Client: The target is a cytochrome c from Saprospirales, possibly one domain of the full sequence, and the binder is a nanobody. Residues are numbered sequentially along each chain shown.
Target: MVEDEKPQEAYTGRIKEVQLNDPLDEAMIEKGKSIYELKCSACHKLTDQRVVGPGWKGITKQRDPVWIMNMIVDPDAMLANDPTAQELLKECLVRMPNQNLSDEEARSVLEFMFFNDAKE
Starting binder: QVQLVESGGGLVQAGGSLTLSCVASGRTIRNYTMGWFRQAPGKEREFVAAIRKFPEKTNYADSVKGRFTISRDDAKNTVYLQMNSLKPEETAVYYCAASKRYRTDLEGIEADYWGQGTQVTVSS

Folding the sequences together gives this model.
């Protein structure tokens, strides 16, 4: 029924579940940091400063883990179908490229994002 | 570490209503599937209701559908269970639960964190 399918929130990407770690997994953090530095840092700061894309400060408090995973693994699908991703594209005017990360690599990046948000 | 504290339990007459609250600390509940379970004396703990945020979805045990409503307030880090038209067989300790498995559906919720429970007693 249309009432429950708001245009901006209905889409769910191919990732359907995220297993959270508590405490955070140190090996995943290290791997995620390396991937961030190699593939993400040119466009994203770890602060709230926007360069090309939004900064990552607080991202795990603003976005659900499933949404973050889908943006990492399949940004083209998210930009085509997800209203939140579409709004971010309008703000940035630059399309987030597909970095060809595996699900495991993306999960490590997500762990690093949690680590970044746990810092004070 | 997610810590869960329930409140709102008590004695109520059959047909009455009660609202349970579960306040979480340590982590925001936004990233968790949240739920309520109950355990009557001499019985196994059973599922009552679950809720997740993205996309927003709720699920209920068949025995409570139409009478119970789960909701959440992420700003207060709180989950609620509104219980209407209560029956004596719903007397139990009600537990708030959180799952580290964040899913787009609610099948097979497996709780990782539990509250201490709150007693609900429904008298005839």
């Amino acid at each position: 029924m249309v009432e429950d399918e708001k245009p901006q929130e209905a889409y769910t990407g191919r990732i359907k579940e995220v297993q959270l770690n508590d405490p955070l997994d140190e090996a995943m953090i290290e791997k995620g940091k390396s991937i961030y530095e190699l593939k993400c840092s040119a466009c994203h700061k770890l602060t709230d400063q926007r360069v090309v894309g939004p900064g990552w400060k607080g991202i795990t408090k603003q976005r659900d883990p499933v949404w973050i995973m889908n943006m990492i693994v399949d940004p083209d699908a998210m930009l085509a179908n997800d209203p939140t991703a579409q709004e971010l594209l309008k703000e940035c005017l630059v399309r987030m490229p597909n970095q060809n990360l595996s699900d495991e690599e993306a999960r490590s990046v997500l762990e690093f994002m949690f680590f970044n948000d746990a810092k004070e | 570490q997610v810590q869960l504290v329930e409140s709102g339990g008590g004695l109520v007459q059959a047909g009455g209503s009660l609202t349970l609250s579960c306040v979480a600390s340590g982590r925001t509940i936004r990233n968790y599937t949240m739920g309520w379970f109950r355990q009557a004396p001499g019985k196994e703990r059973e599922f009552v209701a679950a809720i997740r945020k993205f996309p927003e979805k709720t699920n209920y045990a068949d025995s409570v559908k139409g009478r119970f409503t789960i909701s959440r307030d992420d700003a207060k880090n709180t989950v609620y269970l509104q219980m209407n038209s209560l029956k004596p067989e719903e007397t139990a300790v009600y537990y708030c639960a959180a799952s580290k498995r964040y899913r787009t559906d609610l099948e097979g919720i497996e709780a990782d964190y539990w509250g201490q429970g709150t007693q609900v007693t429904v008298s005839s």
How does the starting design sit?

Consultant: These structures and binding calls all come from computation; none is a laboratory measurement. In the predicted pose, all three CDR loops touch the target. CDR3 does most: K100, Y102 and T104 pair backbone to backbone with target L20, V18 and K16, while R101 and R103 form salt bridges with target E17. Y102 also packs on D64, P65 and V66, and Y113 bonds to and packs on D22. In CDR1, R27 forms a salt bridge with D22, R30 and N31 bond to the backbone of Q62 and T60, and Y32 packs on L20. In CDR2, F54 packs on D64 and W67.

Client: Take that as the working design. Y32 in CDR1 packs on target L20, and R101 and R103 in CDR3 both pack on and pair with E17. Suppose Y32I+R101V+R103Y were introduced. What would happen to predicted binding?

Consultant: It would likely weaken a great deal, so the working design stays. The mutant has no reliably predicted pose, which leaves no new contacts to read. One plausible reason is that both positive charges facing acidic E17 disappear together, though the three mutations can't be separated.

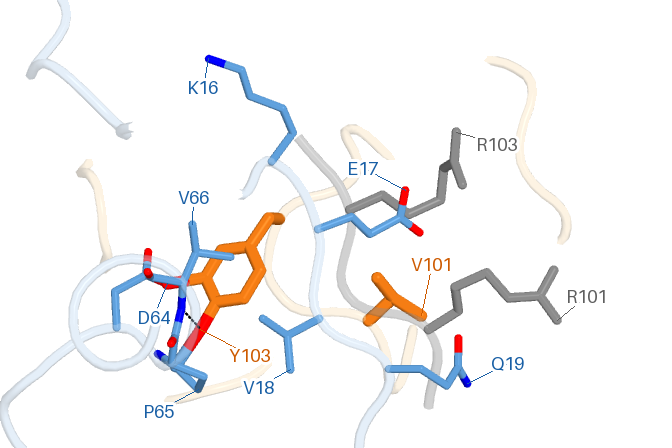
R101V and R103Y near target E17, with the old side chains in gray, the new ones in orange and the target's residues in blue. These views use one predicted model apiece and draw its polar contacts as dashes; a bond that most other predictions lack is treated as absent in the text.

Client: Next is K53R+K100R+R103N. K53, in CDR2, has no steady contact; K100 pairs with the L20 backbone and packs on that residue; R103 pairs with E17. What is the predicted impact on binding strength?

Consultant: Predicted binding strength decreases, and the mutant is set aside. Its placement on the target is uncertain, so the new contacts are unknown. Two of the mutations keep a positive charge and only R103N removes one, so losing the attraction to E17 may contribute.

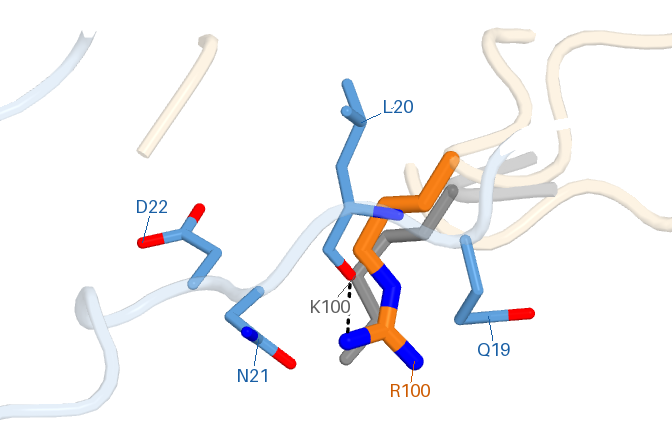
K100R beside target L20 and D22.

Client: Y32I+F54M+R103Y takes away Y32's packing on L20, F54's packing on D64 and W67, and R103's salt bridge with E17. Which direction does predicted binding move?

Consultant: Downward, and by a large margin; the working design is unchanged. The model doesn't settle on a pose here either. The mutant gives up two aromatic rings and a charge, any of which could matter, and nothing isolates one of them.

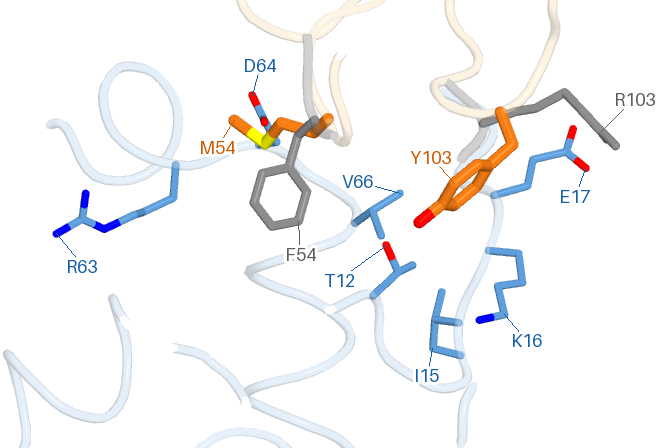
F54M and R103Y, laid onto the earlier design's pose, near target D64 and E17.

Client: K100R+R101I stays within CDR3. K100 pairs with the L20 backbone and packs on L20, while R101 packs on and forms a salt bridge with E17. Does this mutant retain less predicted affinity than the working design?

Consultant: No, it is expected to retain about the same, so nothing is carried forward. R100 keeps the backbone pairing with L20 but not the packing. I101 still packs on E17 but, being uncharged, can't form the salt bridge. The surviving backbone bond, with R103 still available to E17, may explain the small effect.

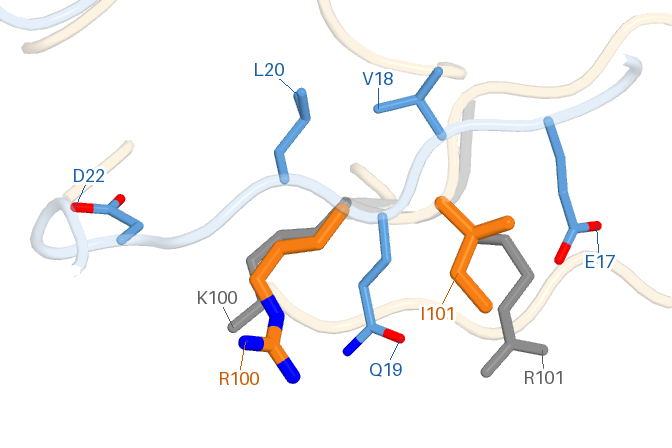
K100R and R101I near target L20 and E17.

Client: Suppose N31L+P55G+Y102P were introduced. N31 bonds to the backbone of T60, P55 in CDR2 has no steady contact, and Y102 pairs with the V18 backbone and packs on D64, P65 and V66. What would happen to predicted binding?

Consultant: It would probably weaken severely, and the working design stands. No dependable pose emerges for the mutant. Y102P replaces a large aromatic side chain with a small, rigid one at a busy contact point, which is a likely contributor, but the other two mutations may share the blame.

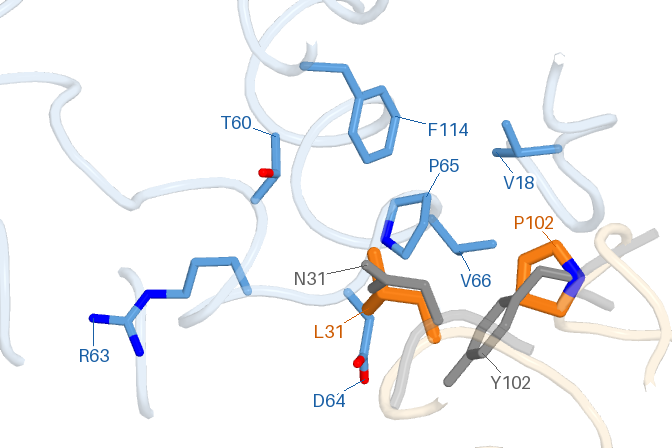
N31L and Y102P, laid onto the earlier design's pose, near target T60, V18 and P65.

Client: F54Y+Y102F+Y113E comes next. F54 packs on D64 and W67, Y102 pairs with V18 and packs on D64, P65 and V66, and Y113 in CDR3 bonds to and packs on D22. What is the predicted impact on binding strength?

Consultant: Predicted binding strength decreases, so these mutations are dropped. The mutant's pose is too uncertain to give contacts. The first two swaps keep an aromatic ring, but Y113E sets a negative charge where the old residue met acidic D22. Repulsion there is a reasonable suspicion, not an isolated cause.

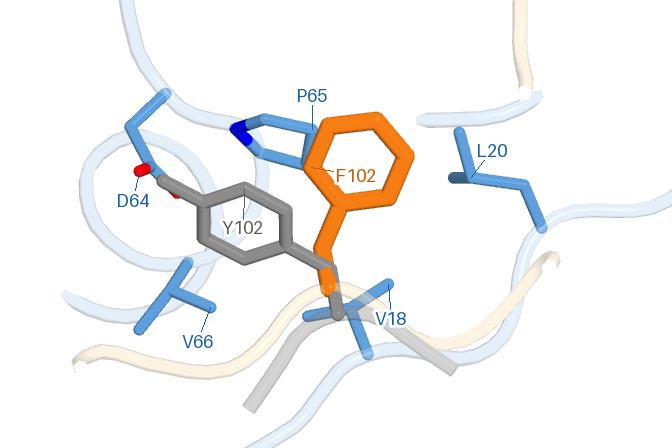
Y102F near target V18, D64, P65 and V66.

Client: N31H+K100Q changes two residues: N31, which bonds to the T60 backbone, and K100, which pairs with and packs on L20. Which way does predicted binding go?

Consultant: Downward, and far; the working design remains. Again the prediction offers no trustworthy pose. Both new side chains are polar and could still form hydrogen bonds, so the known contacts don't explain so large a drop.

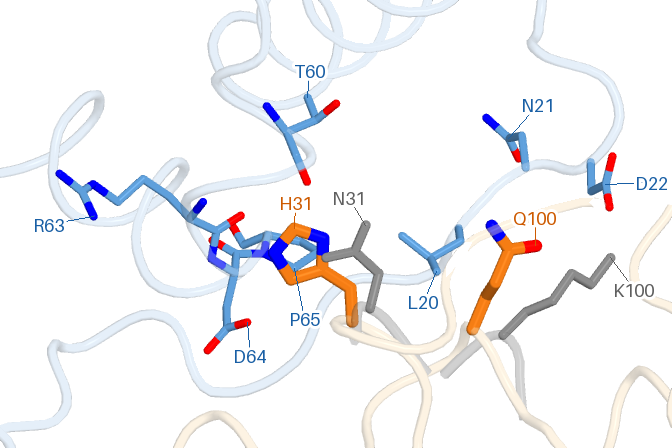
N31H and K100Q, laid onto the earlier design's pose, near target T60 and L20.

Client: With N31V+F54N+R103K, the old residues bond to the T60 backbone, pack on D64 and W67, and pair with E17, in that order. Does the mutant retain less predicted affinity?

Consultant: Yes, it is predicted to retain less, and it isn't adopted. There is no firm pose to compare. R103K preserves the positive charge, so charge loss isn't the issue. N54 is much smaller than F54 and may cover less of the target, but N31V could also contribute.

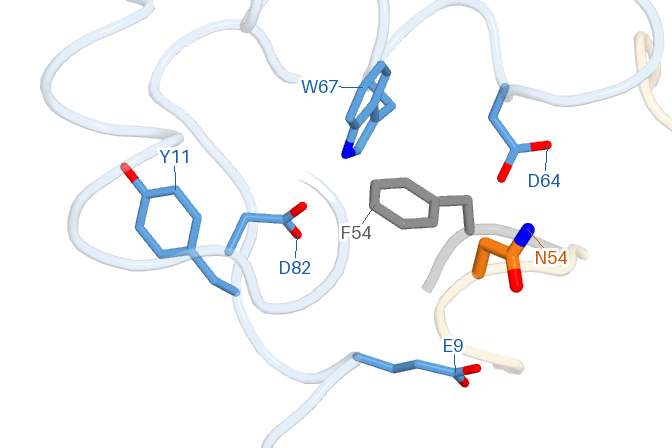
F54N, laid onto the earlier design's pose, near target D64 and W67.

Client: Suppose R30I+K53T+Y113F were introduced. R30 bonds to the Q62 backbone, K53 has no steady contact, and Y113 bonds to and packs on D22. What would happen to predicted binding?

Consultant: Probably little change at all, so the working design is kept. I30 packs on K61 and Q62, T53 still lacks a steady contact, and F113 keeps only the packing on D22. Elsewhere, V2, R27 and Y32 gain hydrogen bonds to D22 or the neighboring N21, while R103 loses its salt bridge with E17. Gains and losses may roughly cancel.

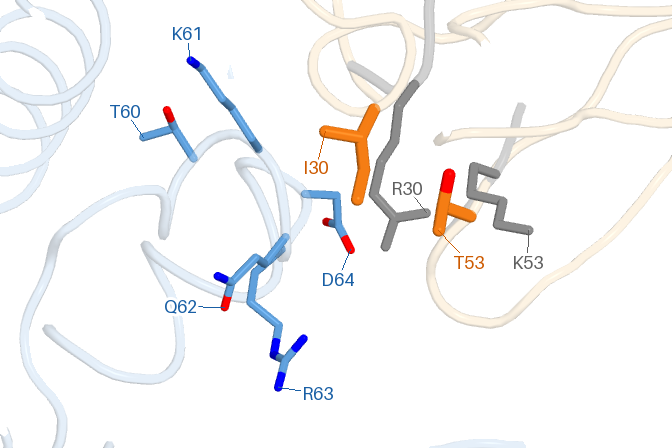
R30I and K53T near target K61 and Q62.

Client: F54Q+K100T puts a polar residue where F54 packs on D64 and W67, and a shorter one where K100 pairs with and packs on L20. What is the predicted impact on binding strength?

Consultant: Predicted binding strength increases, and both mutations enter the working design. Q54 packs on R63, D64 and W67, and hydrogen-bonds with D64 through both its side chain and its backbone. T100 keeps the backbone pairing with L20 and adds a bond to Q19. R103's salt bridge is lost, yet the prediction still improves. Polar side chains probably suit these polar neighbors, though the two mutations aren't tested apart.

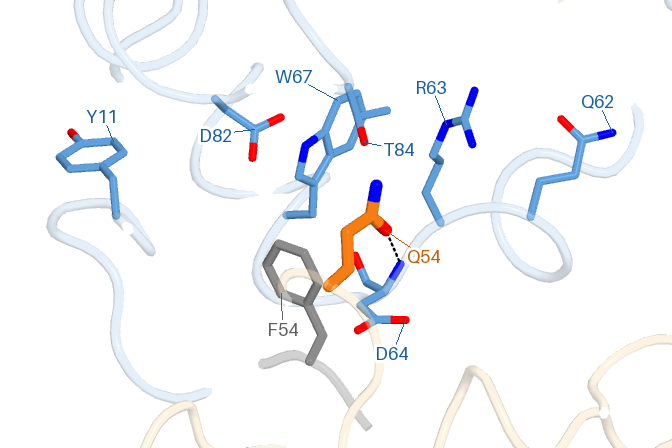
F54Q near target R63, D64 and W67.

Client: On this new working design, N31 bonds to the T60 backbone and packs on F114, while R101 packs on and pairs with E17. Which direction does predicted binding move with N31Q+R101T?

Consultant: Downward, by a wide margin, so the mutant is not carried forward. Its pose can't be read with confidence. T101 is neutral and can't pair with E17, but R101I also lacked that charge and cost little in the earlier design. Charge loss alone is therefore not a sufficient explanation.

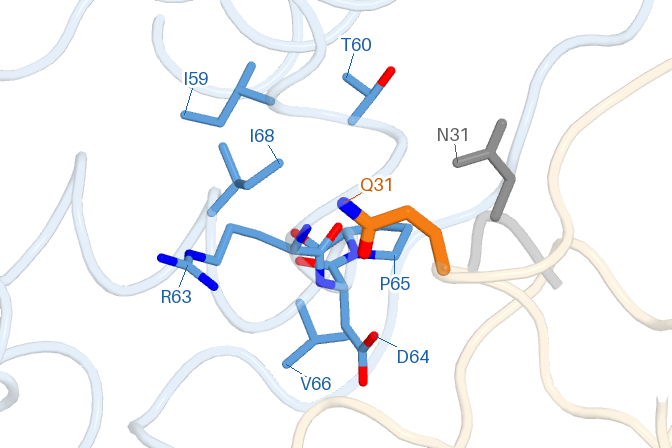
N31Q, laid onto the earlier design's pose, near target T60.

Client: T28D+R30T+N31L rewrites much of CDR1. T28 packs on K61; R30 packs on K61, Q62 and R63, bonds to the Q62 backbone and pairs with D64; N31 bonds to the T60 backbone and packs on F114. Does this mutant retain less predicted affinity?

Consultant: No, it is expected to retain about the same, and the working design doesn't change. The pose shifts. D28 forms a salt bridge with K61, T30 makes only slight contact there, and L31 packs on F114. R52 now pairs with D64 and K53 reaches T60 and K61, while Q54 loses its D64 contacts. New charge pairs may compensate for the lost ones.

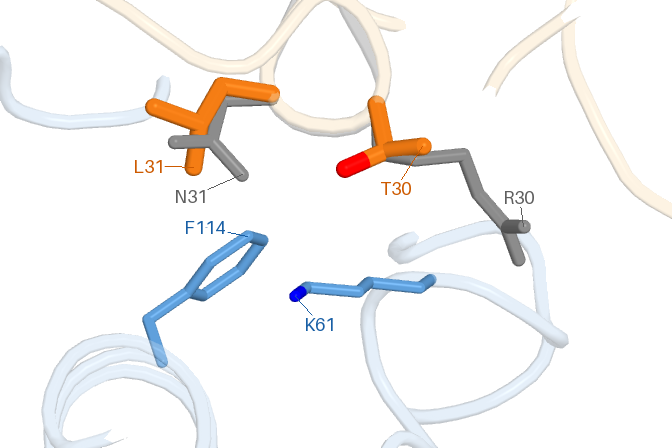
R30T and N31L near target K61 and F114, with the old binder laid onto the new pose.

Client: Suppose P55L+T100L were introduced. P55 now packs on A10 and T12, and T100 bonds to Q19 and pairs with the L20 backbone. What would happen to predicted binding?

Consultant: It would likely improve, and both mutations are carried forward. The pose shifts: L55 pairs backbone to backbone with K61, and L100 keeps its pairing with L20 while packing on L20 and D22. R27 and Y32 gain packing around D22, at the expense of some T28 and R30 contacts. A greasy leucine against target L20 is a plausible benefit, but P55L may matter as well.

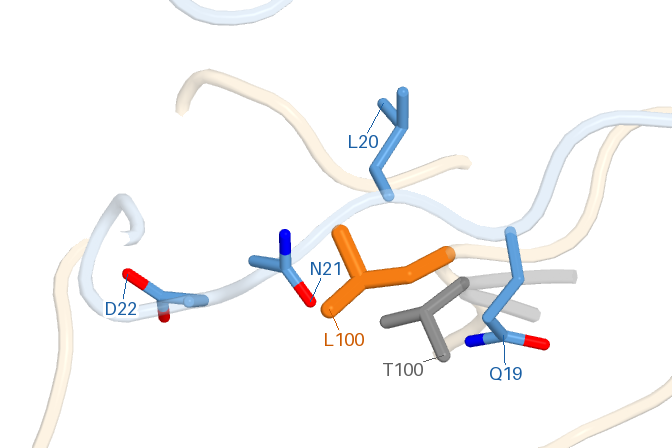
T100L near target L20 and D22.

Client: R27V+N31W returns to CDR1. R27 packs on D22 and P23 and forms a salt bridge with D22; N31 now packs on F114. What is the predicted impact on binding strength?

Consultant: Predicted binding strength decreases, so the working design holds. W31 packs on T60, K61 and F114, but V27 has only marginal contact with D22. R103 regains its salt bridge with E17 while losing its packing there. Valine has no charge to offer acidic D22, which probably hurts more than the added tryptophan contacts help.

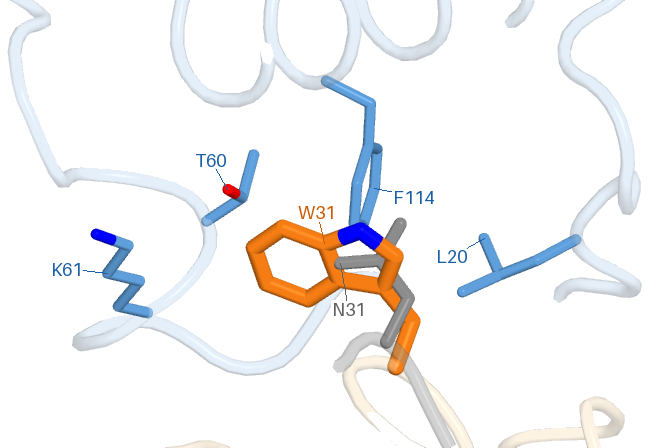
N31W near target T60, K61 and F114.

Client: For R101M+T104H+D112F, R101 pairs with E17 and bonds to Q19, T104 packs on T12 and K16 and pairs with the K16 backbone, and D112 only grazes Q19. Which way does predicted binding move?

Consultant: Downward, and steeply; none of the three is kept. M101 packs on E17 and Q19, H104 packs on T12 alone, and F112 packs on Q19. R103 regains its salt bridge but not its packing. The extra packing probably doesn't repay the lost R101 charge pair and the lost pairing with K16.

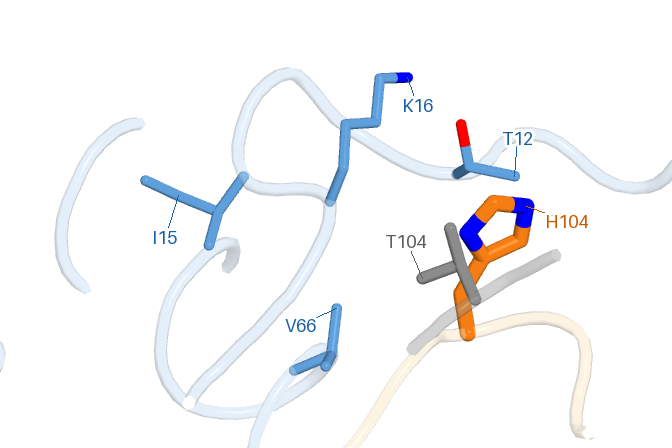
T104H near target T12 and K16.

Client: N31R+T33V+K53R adds bulk to CDR1 and CDR2. N31 packs on F114, T33 has no steady contact, and K53 packs on K61. Does the mutant retain less predicted affinity than the working design?

Consultant: No, it is predicted to hold more, and all three mutations join the working design. R31 forms a salt bridge with D22, bonds to the N21 backbone, and packs on L24 and F114. V33 still touches nothing steadily. R53 packs on K61 despite their like charges. The attraction between R31 and acidic D22 is the likeliest gain, though it isn't isolated.

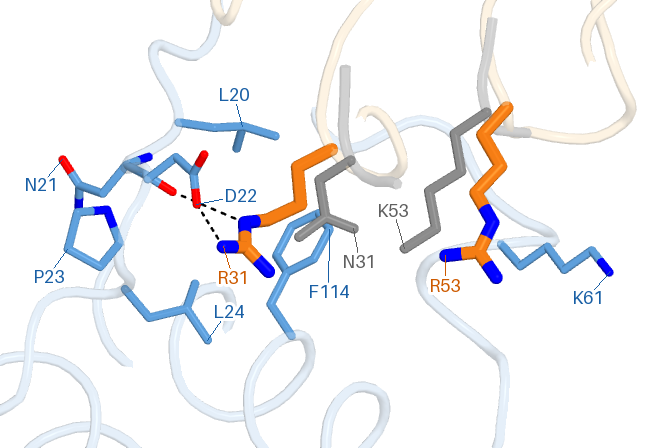
N31R and K53R near target D22, L24, F114 and K61.

Client: Suppose L100V+Y102L were introduced. L100 pairs with the L20 backbone and packs on L20 and D22; Y102 pairs with the V18 backbone and packs on L20 and P65. What would happen to predicted binding?

Consultant: It would probably weaken severely, so the mutant is rejected. V100 keeps its L20 contacts but loses D22, and L102 keeps all of Y102's listed contacts. The pose shifts, Y32 gains packing on L20, R27 loses P23, and R31 loses its N21 bond and L24 packing. Smaller side chains may fill the site less well, but these changes don't fully account for the size of the drop.

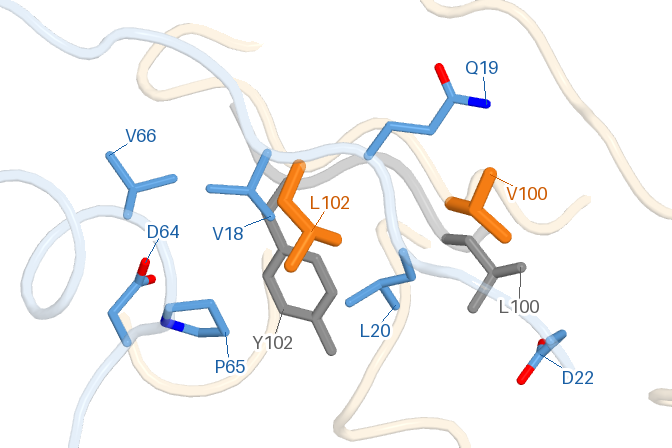
L100V and Y102L near target L20, D22, V18 and P65.

Client: Which design is best overall, and what does this target want from a binder?

Consultant: The best is the working design as it now stands, with N31R, T33V, K53R, F54Q, P55L and K100L relative to the start. It is predicted to bind far better than the starting design.
Final binder: QVQLVESGGGLVQAGGSLTLSCVASGRTIRRYVMGWFRQAPGKEREFVAAIRRQLEKTNYADSVKGRFTISRDDAKNTVYLQMNSLKPEETAVYYCAASLRYRTDLEGIEADYWGQGTQVTVSS

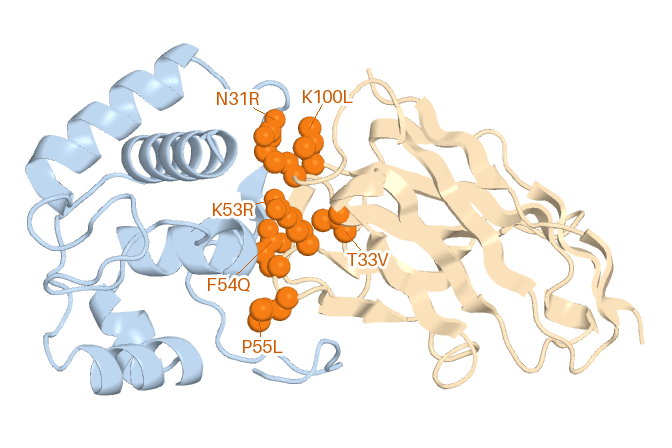
The whole final complex, with the target in pale blue, the binder in pale orange and the side chains that differ from the start as orange spheres.

Consultant: The predictions favor a CDR3 strand that pairs with the backbone of target V18, L20 and K16 through Y102, L100 and T104. Position 100 does best as leucine, which also packs on L20. Position 102 seems to want its tyrosine, since proline, phenylalanine and leucine all appear in weaker mutants, always with other mutations.

Around the acidic residues, positive charge is favored: R27 and R31 at D22, R52 at D64, and R101 and R103 at E17. The E17 pair needs care. R101I with K100R costs little, and R103's salt bridge comes and goes, yet every replacement tried at 103 falls in a weaker mutant.

In CDR2, Q54 suits the polar stretch from T60 to P65, while methionine, tyrosine and asparagine there all come in weaker combinations. L55 adds backbone pairing with K61.

The predictions advise against removing the charge at R27, placing an acid at 113 near D22, or disturbing T104. Since most mutations are tested together, these are leanings, not proofs, and whether the design really binds remains unknown.